Scientist: The starting design is a 72-residue minibinder: SEIDRIPGKSWIQIKNKSSFKALPSNDLMIVSLKPEEEEEETEEEKKKRRKRVKKAAKKLVKKLKKLYKKNQ

Its target is a Suillus protein containing a Crinkler effector N-terminal domain: MSGPLRLKLNCIVLGDNPRRIFPVDIEQTEIVGDLKEVIKDKKRPEFDHVATDRLELWKVDLPIDEMIEHNLNNLTLDPTKSLSPVDEIVEIFPNAPPRKYLHIIVQCPPAVSSGPLHLKLNCIVFGDDPRHIFPVDVERTKTVGDLKNVIKVAKKPEFDHVAADRLDLWKVSDLMPTVEC

A model of the two together, with the target as the first chain:
């Protein structure tokens, strides 16, 4: 039997530094949907909040050399030509691709959980260094009390000894309403 | 709810703690503790507390703009 049954594909998440190129093993008889699952597992926990079918993949043929960052920055992905989840890997890669090439671009579209029903808020404890800003994710339908509980969890153990209702929250935009609103 | 009043603006993507990519100044939340035994905080005391937080917010935004420029 000639030809490989198992391929090693070099992948990158769109926008990542070339140092974060990662290999994925896949059998030629599997489909693109299976490849998405393998990518999701390899990048765990980065895509745990995203349904596998929301990942978009593109086939590329870029040498991994000193120009890779420039070539990635100049790359234009046609959104209508992402790989179909039902295509077999053998139809996309009938032979083992060159080893020192980037083969797959992975794009994670905006996650549904971080869409219009979710907010990512940047928070800071009063008096703390700006480098200690911390993000919290909260549903728009949640109360301020719920947000305070999320903040307590995010900053454990700093507020473990106080009830959530002793937290005051101040939006910077409310304090400085003029120019940027 | 009060959370629903936060507009959909650009958010800081915090990939690691030493780097800032974008900073939406309008969406930053300051967390503080209420004064203990705050049963009958007067309007004057509330006004003073708000002024202290506002002053800190101005300093914070100034520091963040400086850090953003440095990390470009």
């Amino acid at each position: 039997m000639s030809g490989p049954l198992r391929l090693k594909l070099n992948c990158i998440v769109l926008g990542d530094n070339p140092r974060r190129i990662f290999p994925v093993d896949i059998e030629q008889t599997e489909i693109v949907g299976d490849l998405k699952e393998v990518i999701k597992d390899k990048k765990r926990p980065e895509f745990d909040h995203v349904a596998t079918d929301r990942l978009e993949l593109w086939k590329v043929d870029l040498p991994i050399d000193e120009m890779i960052e420039h070539n990635l920055n100049n790359l234009t992905l046609d959104p209508t030509k992402s790989l179909s989840p039902v295509d077999e890997i053998v139809e996309i890669f009938p032979n083992a691709p060159p080893r020192k090439y980037l083969h797959i671009i992975v794009q994670c579209p905006p996650a549904v959980s971080s869409g219009p029903l979710h907010l990512k808020l940047n928070c800071i404890v009063f008096g703390d260094d700006p480098r200690h800003i911390f993000p919290v994710d909260v549903e728009r339908t949640k109360t301020v009390g719920d947000l305070k509980n999320v903040i307590k969890v995010a900053k454990k153990p700093e507020f473990d000894h106080v009830a959530a209702d002793r937290l005051d929250l101040w939006k910077v935009s409310d304090l400085m309403p003029t120019v940027e609103c | 709810s009060e959370i629903d009043r936060i507009p959909g603006k650009s958010w800081i993507q915090i990939k690691n703690k030493s780097s800032f990519k974008a900073l939406p100044s309008n969406d930053l939340m300051i967390v503080s503790l209420k004064p203990e035994e705050e049963e009958e905080e007067t309007e004057e005391e509330k006004k003073k507390r708000r002024k202290r937080v506002k002053k800190a917010a101005k300093k914070l935004v100034k520091k963040l703009k400086k850090l953003y420029k440095k990390n470009q």

How does the binder sit?

Colleague: Binder residues L28 to L33 form a strand that pairs with target strands on both sides, around I124 and W170. The binder's second helix covers target F126, P130 and W170. Every structure and every gain, loss or tie here is computed, not measured.

Scientist: The first trial swaps V31→W and S32→H. Binder V31 nestles against target I151, F159, L167 and L169, while S32 hydrogen-bonds to target W170. How does predicted binding change?

Colleague: It erodes sharply, and no reliable pose emerges. Bulky rings probably crowd the paired strands, though either swap could be responsible. The starting design remains the parent sequence, our best so far.

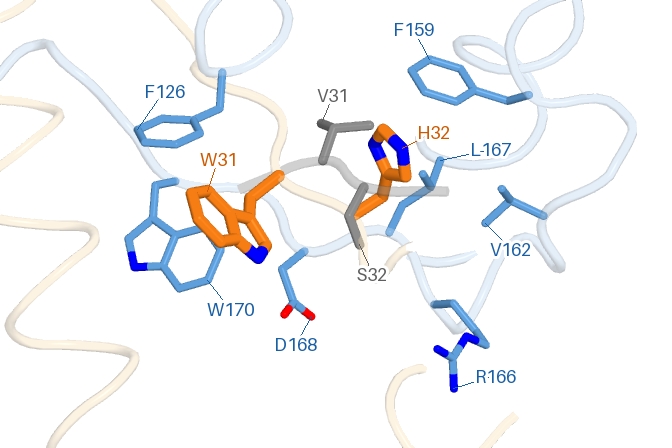
V31→W and S32→H near target F126, F159 and W170, with old side chains gray, new ones orange and target residues blue. In every panel, a dashed line is a polar contact in that particular model; a bond that most other predictions lack is treated as absent in the text.

Scientist: Next come F20→L and L28→P. Loop residue F20 grazes target I133, and L28 pairs its backbone with target V172. Which binds more tightly, variant or parent?

Colleague: The parent is predicted to, and the variant's placement is uncertain. Proline lacks a backbone NH, so it may disrupt strand pairing.

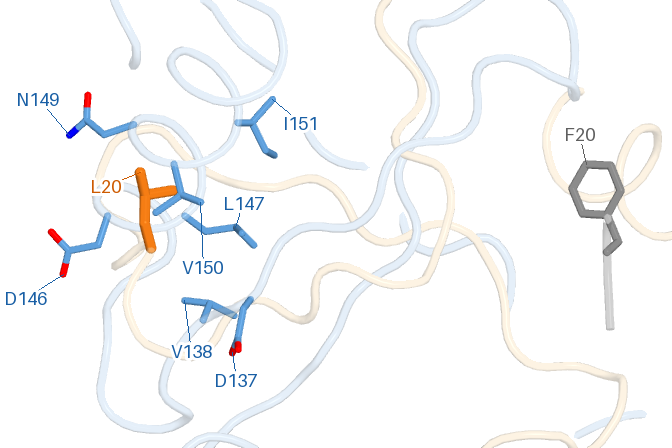
F20→L, overlaid on the earlier pose, near target V138, L147 and I151.

Scientist: Take F20→L with K9→F, W11→F and L60→I. In the loop, K9 has no steady partner and W11 brushes target N122. Helix residue L60 touches target I124 and P130. Is binding damaged?

Colleague: No, predicted binding improves greatly, making this the parent sequence. The pose shifts: L20 settles among target L119, V138 and L147, F9 meets V172, F11 meets W170 and V172, and I60 keeps I124. Binder S10 and I12 also gain backbone bonds. Anchoring the loop probably helps, but no swap earns sole credit.

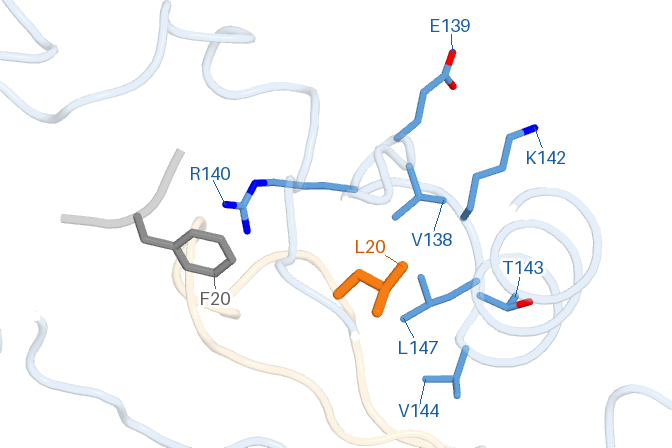
F20→L, with the old binder overlaid on the new pose, near target V138, R140 and L147.

Scientist: Now P35→S and R50→L. P35, just past the strand, skims target R166, and helix residue R50 rests on target W170. Is binding impaired?

Colleague: Yes, by prediction. L50 still touches W170 and S35 gains a backbone bond to R166, while binder L33 loses R166. These contacts don't clearly explain the drop.

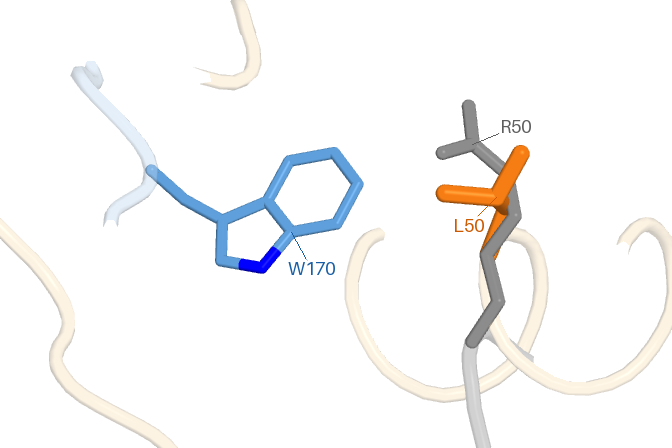
R50→L beside target W170.

Scientist: What about F11→Y and S32→K? F11 lies on target W170 and V172, and S32 bonds to W170. Stronger or weaker?

Colleague: Weaker, as modelled. The pose shifts, both positions lose W170, and so do binder R50 and V53. Uncovering that large aromatic side chain probably costs.

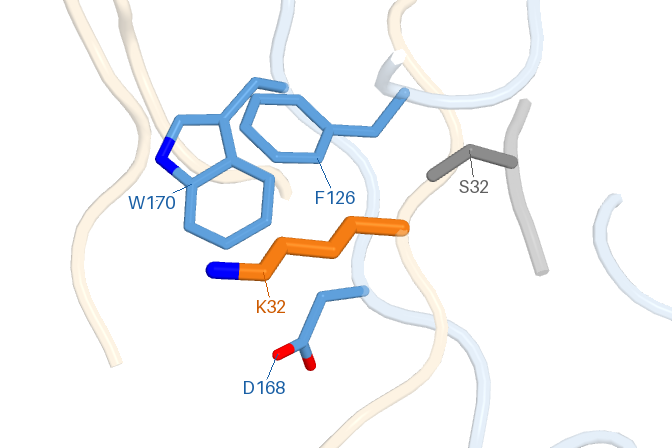
S32→K, overlaid in the new pose, near target F126, D168 and W170.

Scientist: Consider V31→F and K34→D. V31 fills its hydrophobic niche, and K34, at the strand's end, contacts target D165, R166 and D168. Would the grip tighten or loosen?

Colleague: It is expected to loosen greatly, with no dependable pose. A ring again seems too large at 31, and the target's aspartates could repel D34.

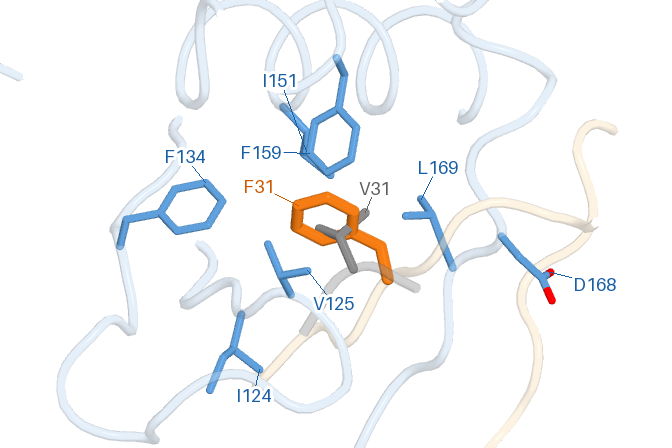
V31→F near target I151, F159 and L169.

Scientist: Then K21→R and M29→R. K21's backbone bonds to target R140, and strand residue M29 packs against target L121, C123, L169, W170 and K171. What happens to binding?

Colleague: The prediction falls steeply. The pose moves, R21 has no steady contact, and R29 loses L121, L169 and W170. A positive charge in this greasy site, beside target K171, is the likely problem.

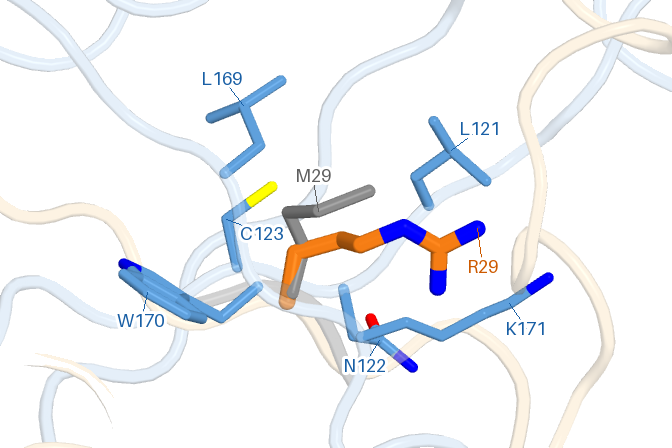
M29→R among target L121, C123 and K171.

Scientist: Two loop swaps follow, P7→L and S18→V. P7 grazes target L175, and S18 grazes target V144. Does variant or parent bind more tightly?

Colleague: The variant is predicted to, and becomes the parent sequence. L7 has no steady contact and V18 still only brushes V144, so the reason is unclear.

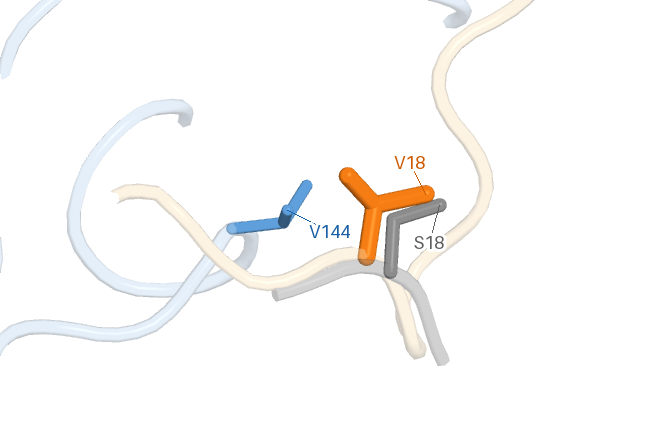
S18→V, overlaid in the new pose, beside target V144.

Scientist: Take N26→D, L28→F, E36→L and L67→V. N26's backbone bonds to target K120 and N122, L28 packs against target I133 and V172, E36 skims target R166, and L67 has no steady partner. Does binding suffer?

Colleague: It does in the prediction. D26 keeps its bonds, and L36 and V67 add nothing. F28 trades side-chain contact with V172 for N122, perhaps a poorer fit, though the swaps can't be separated.

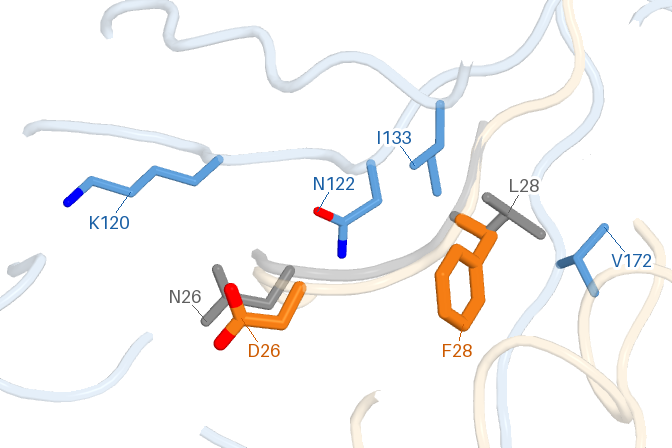
L28→F and N26→D, overlaid in the new pose, near target K120, N122, I133 and V172.

Scientist: Is binding impaired by K15→L and K65→Y? Loop residue K15 brushes target V144, and helix residue K65 brushes target D174 and M176.

Colleague: Yes, modelled binding is impaired. Neither new residue makes firm contact, and the pose shifts. Binder residues 9 to 11 lose contacts with target W170, V172 and S173, which may explain it.

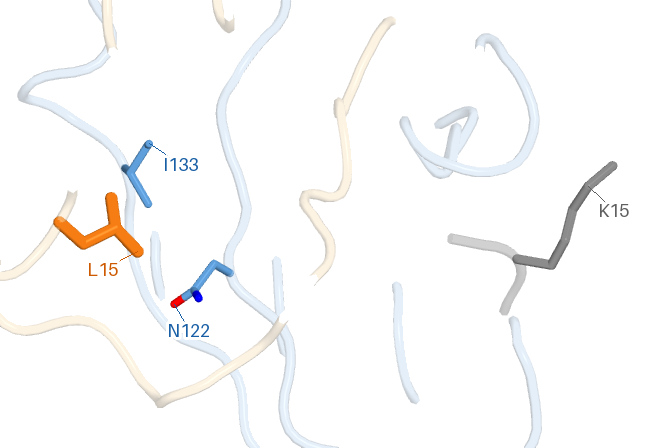
K15→L, overlaid in the new pose, near target N122 and I133.

Scientist: Now I30→M and R49→Y. Strand residue I30 touches target F126, W170 and V172, and helix residue R49 forms a salt bridge with target D168. Stronger or weaker?

Colleague: Predicted to be stronger, so this becomes the parent sequence. M30 packs against I124 and F126, while Y49 hydrogen-bonds to D168 and lies on W170. Tyrosine may suit a spot where an acid neighbours a ring, though M30 could contribute too.

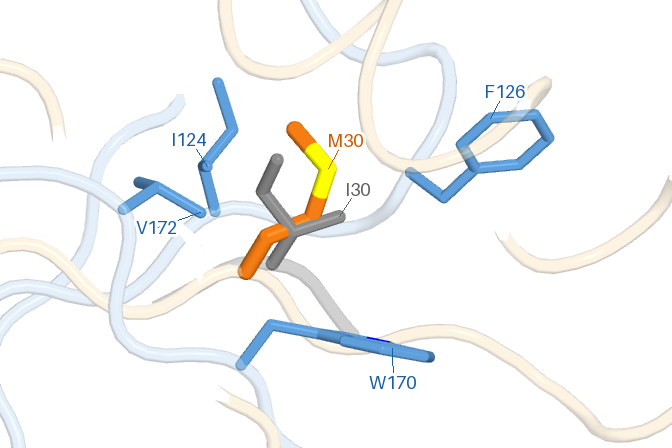
I30→M, overlaid in the new pose, among target I124, F126, W170 and V172.

Scientist: Would F11→H and I12→A tighten or loosen the grip? F11 covers target W170 and V172, and I12 pairs its backbone with target K171.

Colleague: The predicted grip loosens considerably. A12 keeps the backbone bond, but H11 merely grazes K171. Smaller, more polar histidine probably covers the hydrophobic patch poorly.

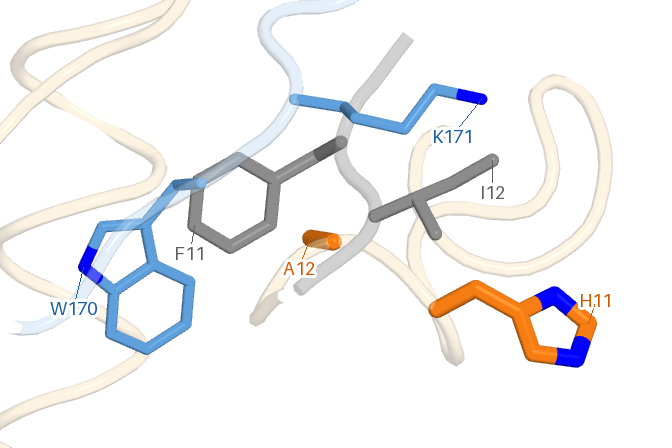
F11→H and I12→A, overlaid in the new pose, near target W170 and K171.

Scientist: Next are S10→R and A57→S. S10 pairs its backbone with target V172, which helix residue A57 also touches. How does binding change?

Colleague: Computed binding stays about level, so the parent stands. Both V172 contacts survive, and R10 adds a salt bridge to target D87, apparently for little net benefit.

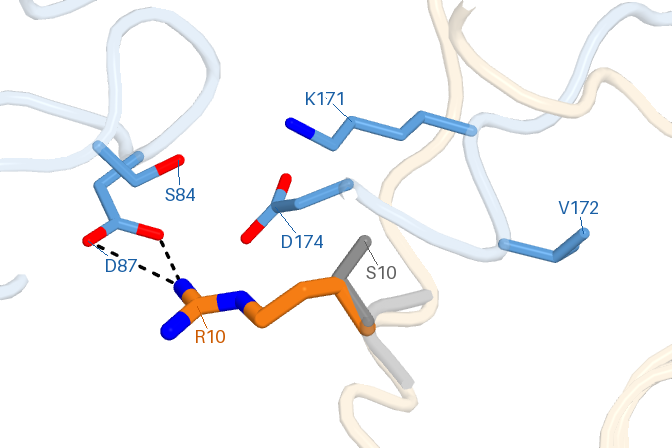
S10→R, overlaid in the new pose, near target D87 and V172.

Scientist: Compare the parent with S32→I and K34→N. S32 bonds to target W170, and K34 now forms a salt bridge with target D168. Which binds more tightly?

Colleague: The parent, by a wide predicted margin. I32 touches W170 but cannot hydrogen-bond to it, and N34 keeps only backbone bonds to target R166. Those lost polar contacts probably matter.

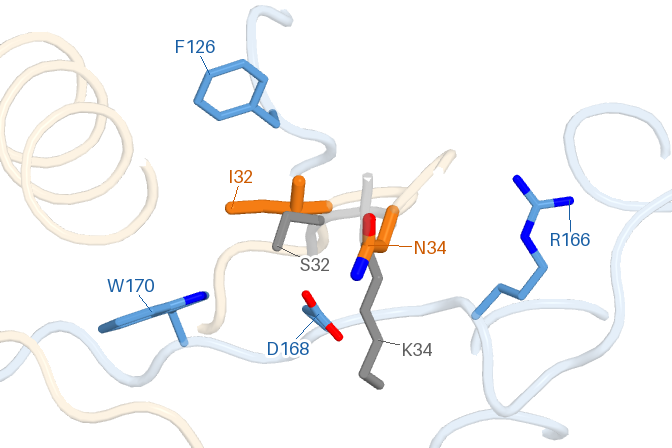
S32→I and K34→N, overlaid in the new pose, near target R166, D168 and W170.

Scientist: Take N16→L, D27→S, M30→F and S32→W. N16 bonds to target K148, D27 forms a salt bridge with target K171, M30 touches target I124 and F126, and S32 bonds to W170. Is binding damaged?

Colleague: Yes, predicted binding suffers badly. F30 adds contact with V172, but the polar links to K148, K171 and W170 vanish. Every replacement of S32 has come in a losing variant, suggesting serine fits best, though it never changes alone.

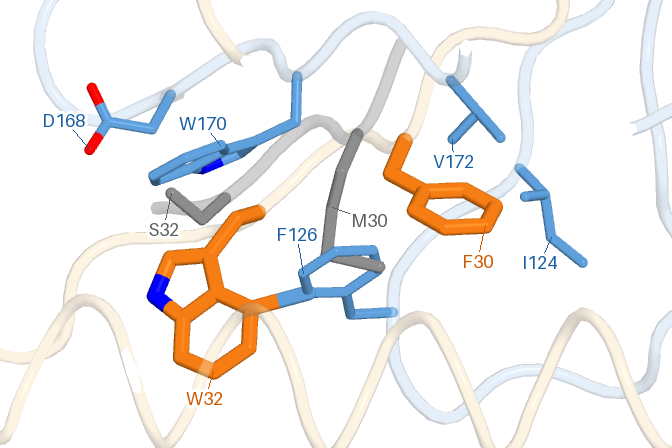
M30→F and S32→W near target I124, F126 and W170.

Scientist: Then L7→V, F11→H, L28→I and R52→H. L7 skims target S173 to L175, F11 covers W170 and V172, L28 reaches N122, I133, V172, S173 and M176, and helix residue R52 brushes F126. Is binding impaired?

Colleague: Heavily, in the prediction. V7 gains M176 and H52 packs against F126, but H11 loses V172 and I28 retains only V172. Thinner hydrophobic packing at 11 and 28 is a plausible cause.

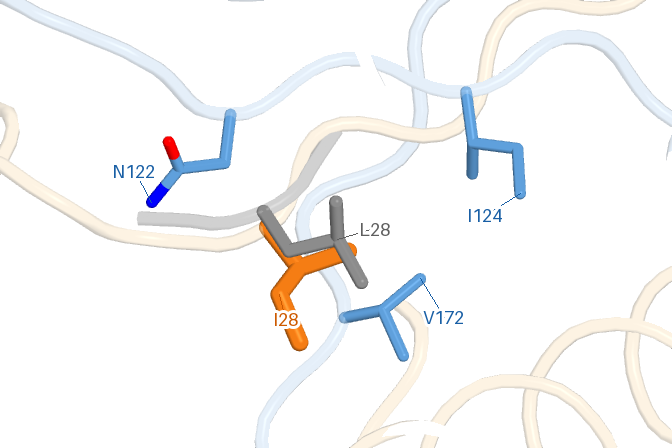
L28→I, overlaid in the new pose, near target N122, I124 and V172.

Scientist: What about G8→S and V18→L? G8's backbone bonds to target S173 and D174, and V18 grazes target V144. Stronger or weaker?

Colleague: Neither; predicted binding is about on par, so the parent stays. S8 keeps only the S173 bond and L18 still grazes V144, suggesting some tolerance here.

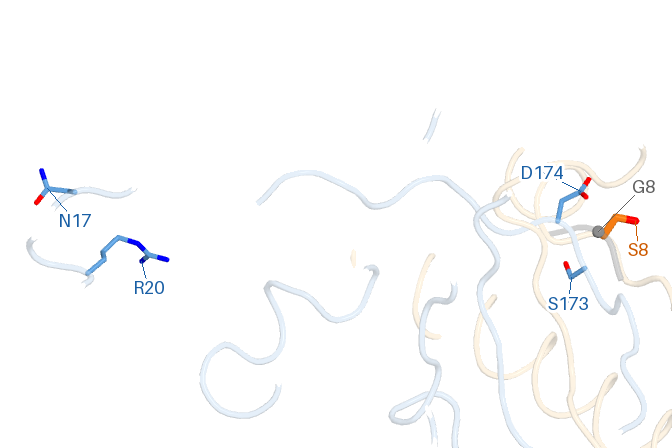
G8→S near target S173 and D174.

Scientist: Which design comes out best overall?

Colleague: The one carrying P7→L, K9→F, W11→F, S18→V, F20→L, I30→M, R49→Y and L60→I. It has a confidently modelled interface and is predicted to bind far better than the start: SEIDRILGFSFIQIKNKVSLKALPSNDLMMVSLKPEEEEEETEEEKKKYRKRVKKAAKKIVKKLKKLYKKNQ

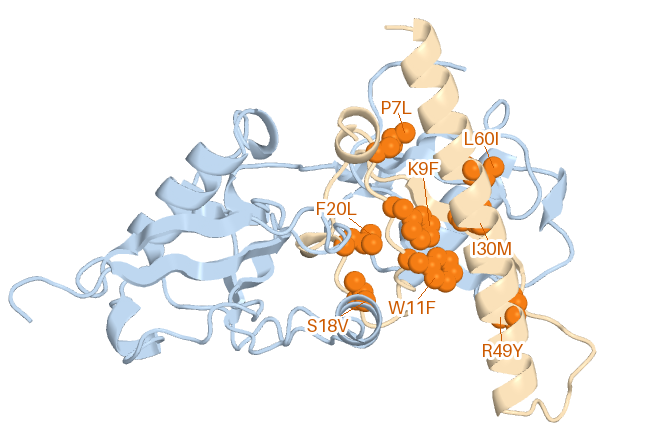
The final complex, with the target pale blue, the binder pale orange and side chains differing from the start as orange spheres.

Scientist: So what does this target want?

Colleague: The predictions favor a binder strand paired on both edges, with leucine at 28, flexible hydrophobic residues at 29 and 30, compact valine at 31 and serine at 32 bonding to target W170. They favor an anchored loop, with F11 on target W170 and V172 and L20 near target L119 and V138. Binder D27 complements target K171, while K34 and Y49 engage target D168.

Since the swaps come in groups, individual preferences are inferences. Still, the predictions argue against proline in the strand, charge at 29, rings at 31, larger residues at 32, more polar rings at 11 and giving up the positive charge at 34.